# Tuning a nanobody against a TRASH domain protein

Our target was a protein from Planctomycetota, annotated as containing a TRASH transcription regulator C-terminal archaeal domain. The sequence used may be just one domain of it.

Target sequence: MPPQAVAQQQTMTHQPAVASSGGVINHKLCPVMGEPLGSMGDPVPVTVGGETLFVCCRGCVKKVKADPAKYFAIARNE

Starting nanobody, numbered sequentially rather than by an antibody scheme: QVQLQESGGGLVQAGGSLRLSCAAAGRTDDIVAMGWFRQAPGKEREFVGTMNLDTGGTYYADSVKGRFIISRDNAKNTVYLQMNSLKPEDTAVYYCAAGEHYRPKEEYYDYWGQGTQVTVSS

Computed backbone of the complex, before any changes:
């Protein structure tokens, strides 16, 4: 049996069980505008330091990237 | 600094159609939405519809949904309002507005045209 088969069970490049939960914050309101996400179209994801939040549009992406600590705290504490 | 110029207003019979245009000039890099508001005599200005310039998505007030269509010319920083099945209650001054946020509230729009009159006779 090739050694790669055993290593594949322990070293698979994807982490199979929890990929959908990797740093994505569950929140319902745009942390910049305070408006419901999805009310006017698909929310826009913003990822900083391995965590992801969502905003309503591009105008809000710029705000989050200028002060990530503020807006990630708002999203977590929703 | 964005300048907006509306055109296409006029007098039309009920049931008719009219197309408004709004051309944007200046520094448009940060504009995310262009939309339309209207003000009838003796009433507050109200939202009509807006377009997300990043996605092409549109959003309309319930009173015009299905009758009005916003479109754009990708090359010219121009949006259009196609108004179909017009009613006398659509009579108003129509304003083009542009802003950095795609929302149905006028406080999110920093730039405004001077307005174009639409009159729908019965």
């Amino acid at each position: 049996m090739p050694p790669q088969a055993v290593a594949q069970q322990q070293t698979m490049t994807h982490q199979p069980a929890v990929a959908s939960s990797g740093g994505v914050i569950n929140h319902k309101l745009c942390p910049v505008m305070g408006e419901p996400l999805g009310s006017m179209g698909d929310p826009v994801p913003v990822t900083v330091g391995g965590e992801t939040l969502f905003v309503c549009c591009r105008g809000c992406v710029k705000k989050v990237k200028a002060d990530p600590a503020k807006y990630f705290a708002i999203a977590r504490n929703e | 600094q964005v300048q907006l110029q509306e055109s296409g207003g006029g007098l039309v019979q009920a049931g008719g159609s009219l197309r408004l245009s709004c051309a944007a000039a200046g520094r448009t890099d940060d504009i995310v939405a262009m939309g339309w508001f209207r003000q009838a005599p003796g009433k507050e200005r109200e939202f009509v519809g807006t377009m997300n310039l990043d996605t092409g998505g549109t959003y309309y007030a319930d009173s015009v949904k299905g009758r009005f269509i916003i479109s754009r010319d990708n090359a010219k920083n121009t949006v259009y309002l196609q108004m179909n099945s017009l009613k006398p209650e659509d009579t108003a001054v129509y304003y083009c507005a542009a802003g950095e946020h795609y929302r149905p509230k006028e406080e999110y729009y920093d730039y405004w045209g001077q307005g174009t009159q639409v009159t729908v006779s019965s």

The site on the target combined the helical residues R58, G59, C60, K62 and K63 with the loop residues V32, M33, E35, S39, M40 and C57. Think of it as a patch of methionines and cysteines with charged neighbours.

At the start, the nanobody's CDR1 met the target's C57, R58 and K62, and its CDR2 met R58 and M40. Its CDR3 covered the target's M33, E35, M40, C57, G59 and C60.

Every structure and outcome here was computed rather than measured, with each effect judged by comparing modelled interfaces. In each round, a script made one swap in the best nanobody so far, which I'll call the template.

## 1. P104→H

We began in CDR3 with P104→H, which ranked worse than the starting design. The proline had rested against the target's M40, while the histidine variant could not be placed on the target reliably. With no new contacts to inspect, the cause stayed open, and proline was kept.

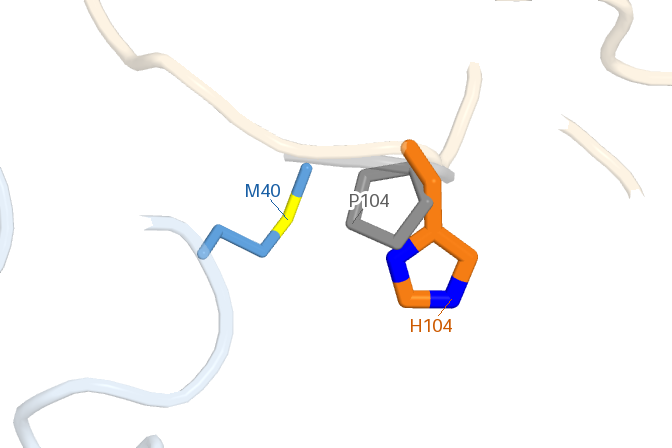
The binder's P104→H swap beside the target's M40, with the old side chain in gray, the new one in orange and the target in blue. In every panel, a dashed line is a polar contact in that particular model; a bond that most other predictions lack is treated as absent in the text.

## 2. E100→D

E100→D, also in CDR3, was predicted to weaken binding. The glutamate had only grazed the target's C57 and G59, yet aspartate left the complex uncertain. Since the charge was unchanged, the shorter side chain may have disturbed the loop. The template stood.

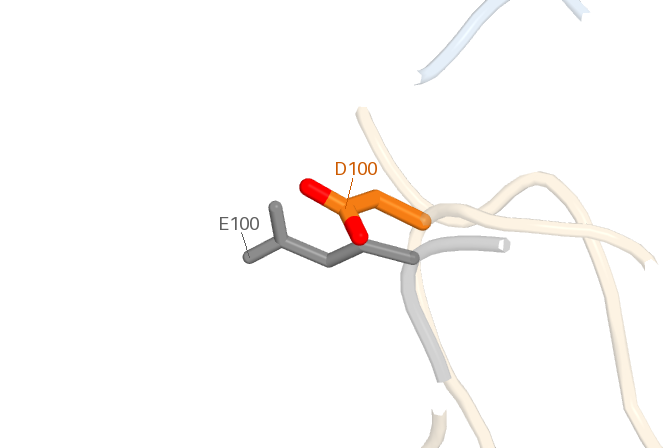
The binder's E100→D swap, with no target residue near enough to draw.

## 3. H101→F

Next door, H101→F was predicted to boost binding greatly. Histidine had lain against the target's M33, G59 and C60. Phenylalanine kept those partners and also reached the target's C57 and K63. A larger, nonpolar ring plausibly suited the sulfur-bearing side chains and the backbone exposed at a glycine. This design became the template.

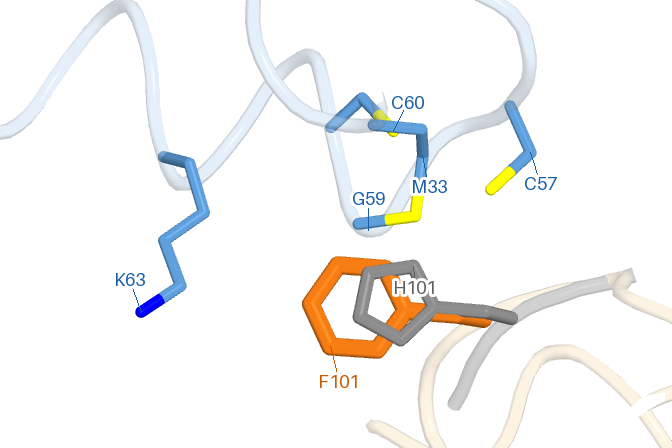
H101→F among the target's M33, C57, G59, C60 and K63.

## 4. D29→S

In CDR1, D29→S left predicted binding about the same. Either residue made a backbone hydrogen bond to the target's R58, which probably explains why the side chain mattered little. The swap was not carried forward.

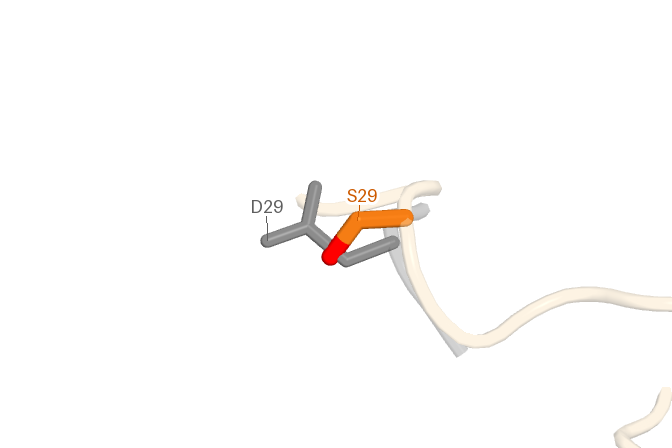
The binder's D29→S swap, with no target residue within drawing range.

## 5. Y59→V

The CDR2 swap Y59→V ranked far worse and was dropped. Both tyrosine and valine sat against the target's M40, so the contacts alone did not explain the loss. Perhaps a short, branched side chain was a poor substitute for a ring lying along a methionine.

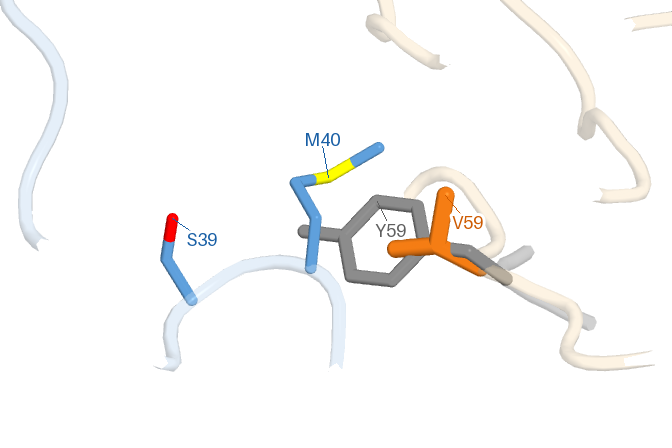
Y59→V beside the target's S39 and M40.

## 6. R103→K

Back in CDR3, R103→K was predicted to diminish binding sharply. Arginine had leaned on the target's E35 and formed a salt bridge with it, whereas the lysine variant had no dependable binding geometry. Positive charge alone was apparently not enough here, and the template was unchanged.

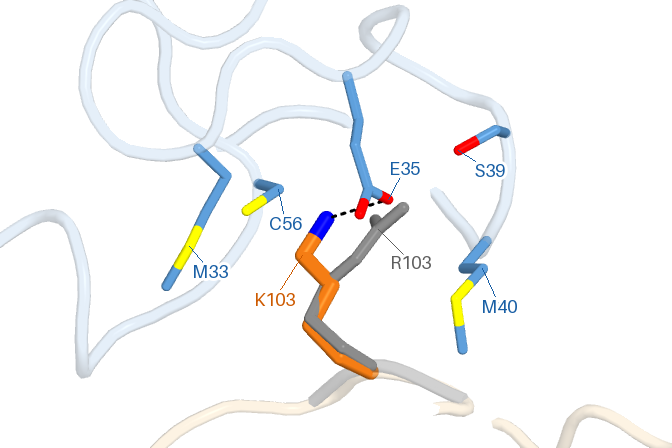
R103→K with the target's M33, E35, S39, M40 and C56.

## 7. V32→I

With V32→I in its CDR1, the nanobody was predicted to bind far worse. Valine had fitted against the target's C57 and R58, but isoleucine retained only R58. The binder's D29 and I31 also lost their backbone hydrogen bonds to that arginine. One extra carbon may have pushed the loop out of position, and valine stayed.

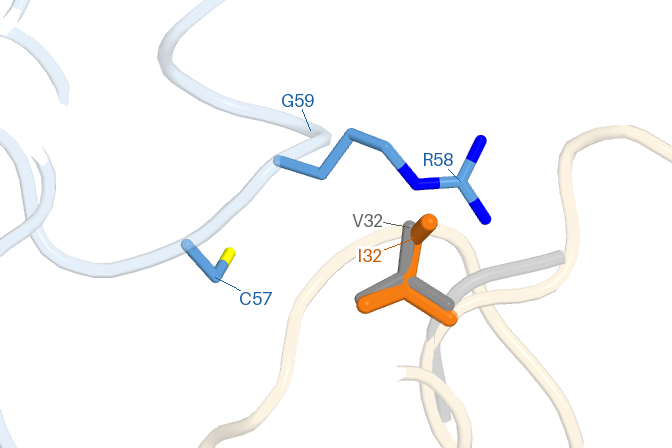
The binder's V32→I swap near the target's C57, R58 and G59.

## 8. Y59→W

Y59→W was predicted to weaken binding substantially. Tyrosine's contact with the target's M40 gave way to a complex too uncertain to interpret. As both a smaller and a larger residue had fared badly, the position seemed to need something close to tyrosine's shape. The template kept it.

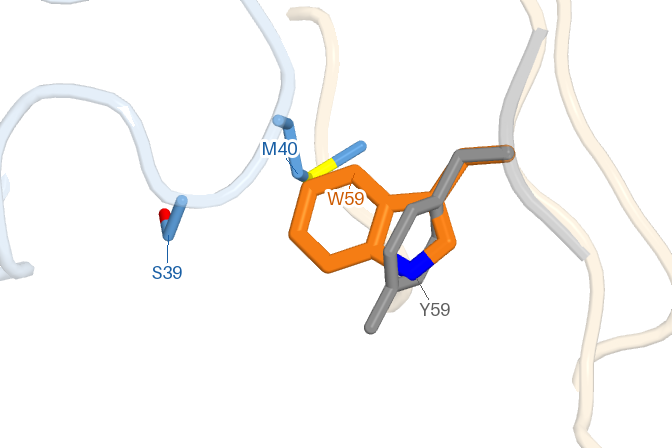
Y59→W laid onto the earlier design's pose, beside the target's S39 and M40.

## 9. F101→S

F101→S ranked far below the template and was discarded. The ring had spanned the target's M33, C57, G59, C60 and K63, and with serine no convincing arrangement emerged. That fitted the idea that this patch favored a broad, nonpolar side chain.

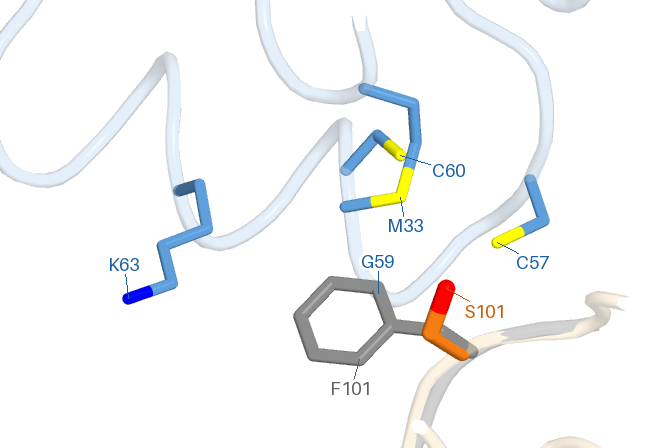
F101→S overlaid on the earlier design's pose, with the target's M33, C57, G59, C60 and K63.

## 10. Y102→L

Predicted binding diminished steeply with Y102→L in CDR3. Leucine still met the target's M40 and C57, as tyrosine had, and the binder's Y59 gained a hydrogen bond to the target's M40 backbone. However, the binder's F101 lost contact with the target's C57. The tyrosine, which was retained, may have helped position the neighbouring ring.

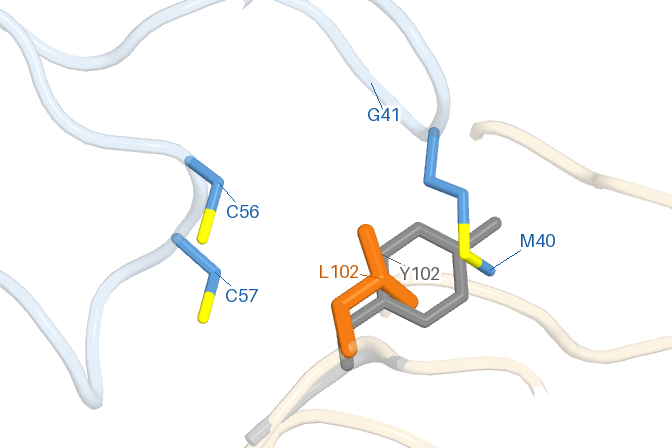
Y102→L with the target's M40, G41, C56 and C57.

## 11. R103→G

R103→G was predicted to bind worse, so arginine remained. Glycine gave up the salt bridge to the target's E35 and only brushed its M40. The binder's Y108 gained a hydrogen bond to that glutamate, but its F101 came away from the target's C57. Glycine's flexibility may have loosened CDR3.

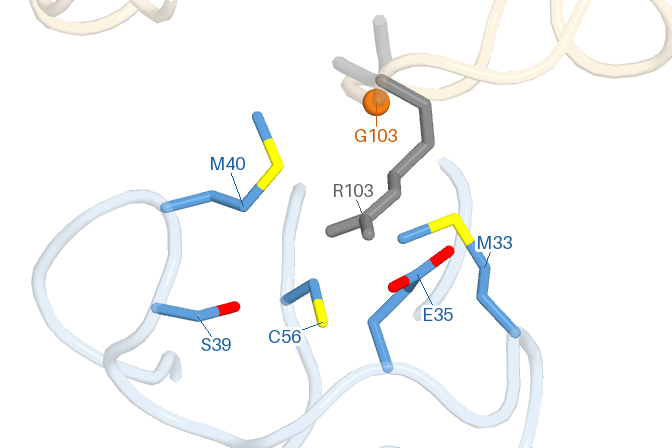
R103→G alongside the target's M33, E35, S39, M40 and C56.

## 12. T50→F

In CDR2, T50→F ranked far worse and was set aside. Threonine had made only glancing contact with the target's M40, and the phenylalanine variant found no trustworthy placement. There was probably too little room for a ring.

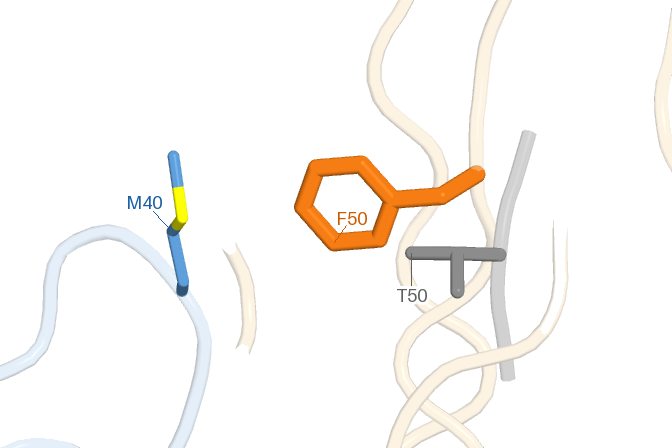
T50→F next to the target's M40.

## 13. R103→S

R103→S was predicted to strengthen binding, and it entered the template. Notice that serine lost the salt bridge to the target's E35 and merely skimmed its M33 and M40, so the contacts did not explain the gain. Possibly a small residue suited the loop better than arginine or lysine, provided it was less flexible than glycine.

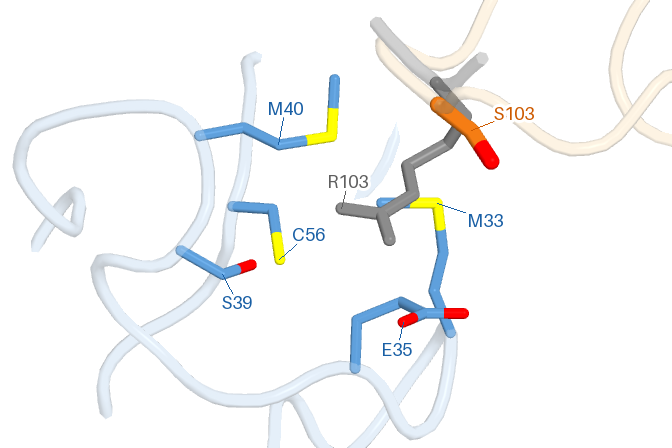
R103→S near the target's M33, E35, S39, M40 and C56.

## 14. P104→H

On a template now carrying F101 and S103, P104→H ranked better and was adopted. Proline had pressed on the target's M40, while histidine only lightly met its E35 and M40, which hardly accounted for the improvement. Recall that this same swap ranked worse in round 1. The intervening swaps may have changed what the loop could accommodate, though neither could be singled out.

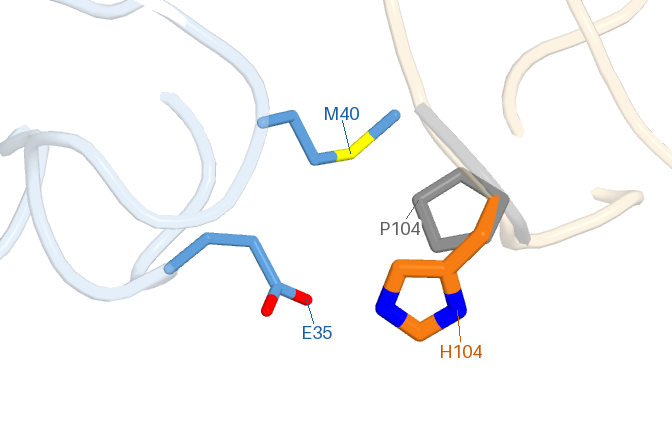
P104→H beside the target's E35 and M40.

## 15. Y102→R

Y102→R was predicted to weaken binding severely. In this template, tyrosine lay against the target's M40 and C57 and also hydrogen-bonded to that methionine's backbone. The arginine variant yielded no reliable complex and was rejected. A flexible, charged chain was probably ill suited to this nonpolar surface.

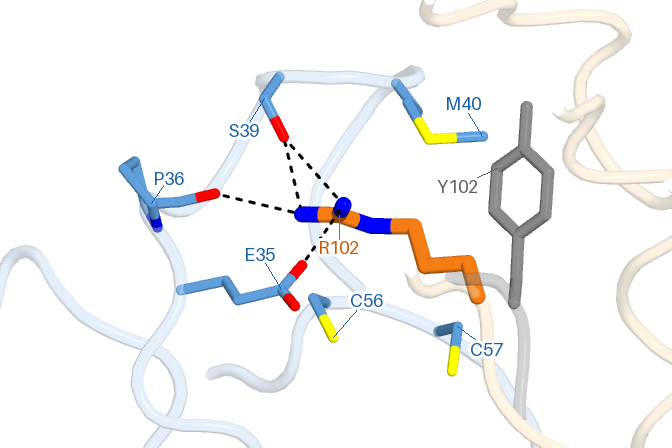
Y102→R with the target's E35, P36, S39, M40, C56 and C57.

## 16. G57→S

G57→S, in the binder's CDR2, ranked about level with the template. Glycine had made no consistent contact, and serine just reached the target's M40 and G41. The position seemed peripheral, and glycine stayed.

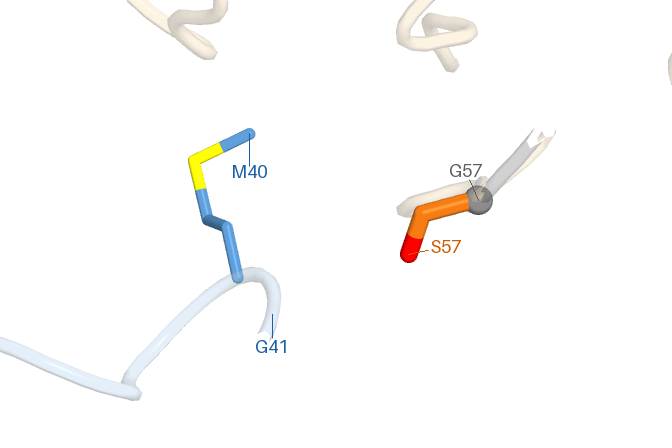
The binder's G57→S swap near the target's M40 and G41.

## 17. Y102→A

The Y102→A variant was predicted to bind much worse and was not kept. Tyrosine's packing and hydrogen bond were replaced by faint contacts with the target's M33, M40 and C57. The binder's Y59 gained hydrogen bonds to the target's backbone at M40 and G41, but these apparently could not make up for the missing ring.

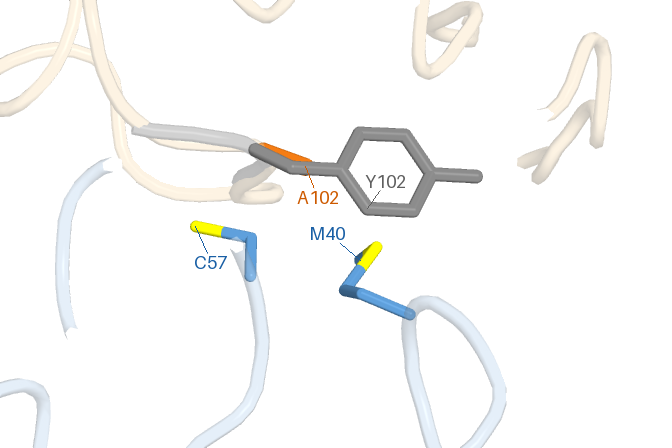
Y102→A beside the target's M40 and C57.

## What the predictions favored

The best design came from round 14. It carried H101→F, R103→S and P104→H, ranked far better than the start, and had a confidently predicted interface.

Final sequence: QVQLQESGGGLVQAGGSLRLSCAAAGRTDDIVAMGWFRQAPGKEREFVGTMNLDTGGTYYADSVKGRFIISRDNAKNTVYLQMNSLKPEDTAVYYCAAGEFYSHKEEYYDYWGQGTQVTVSS

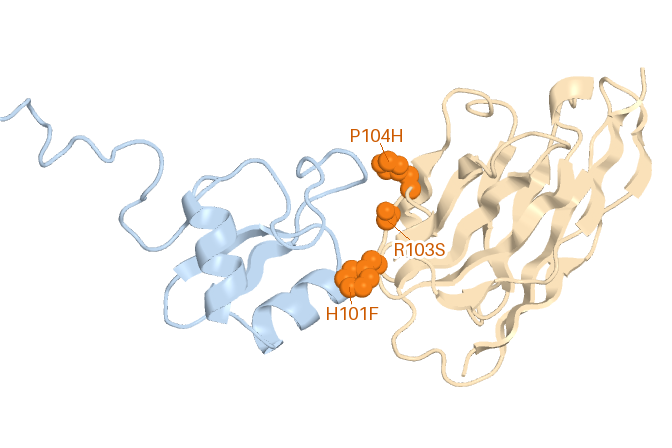
The whole final complex, with the target in pale blue, the binder in pale orange and the side chains from H101→F, R103→S and P104→H as orange spheres.

So what did this target want? Above all, the predictions favored aromatic rings on its methionines and cysteines. The binder's F101 covered the target's patch around M33 and C60, its Y102 lay on the target's M40 and C57, and its Y59 also met that M40.

They also favored valine at binder position 32, with CDR1's backbone hydrogen bonds to the target's R58 intact. Salt bridges joined the binder's D30, D54 and K105 to the target's K62, R58 and E35, respectively, and the binder's Y108 rested on the target's M33, although no swap tested those positions.

Within CDR3, serine was preferred at 103, even over a salt-bridging arginine, and histidine helped at 104 only in the design already carrying F101 and S103. The predictions argued against replacing the binder's rings at 59, 101 and 102, adding bulk at 32 or 50, shortening E100, or putting lysine or glycine at 103.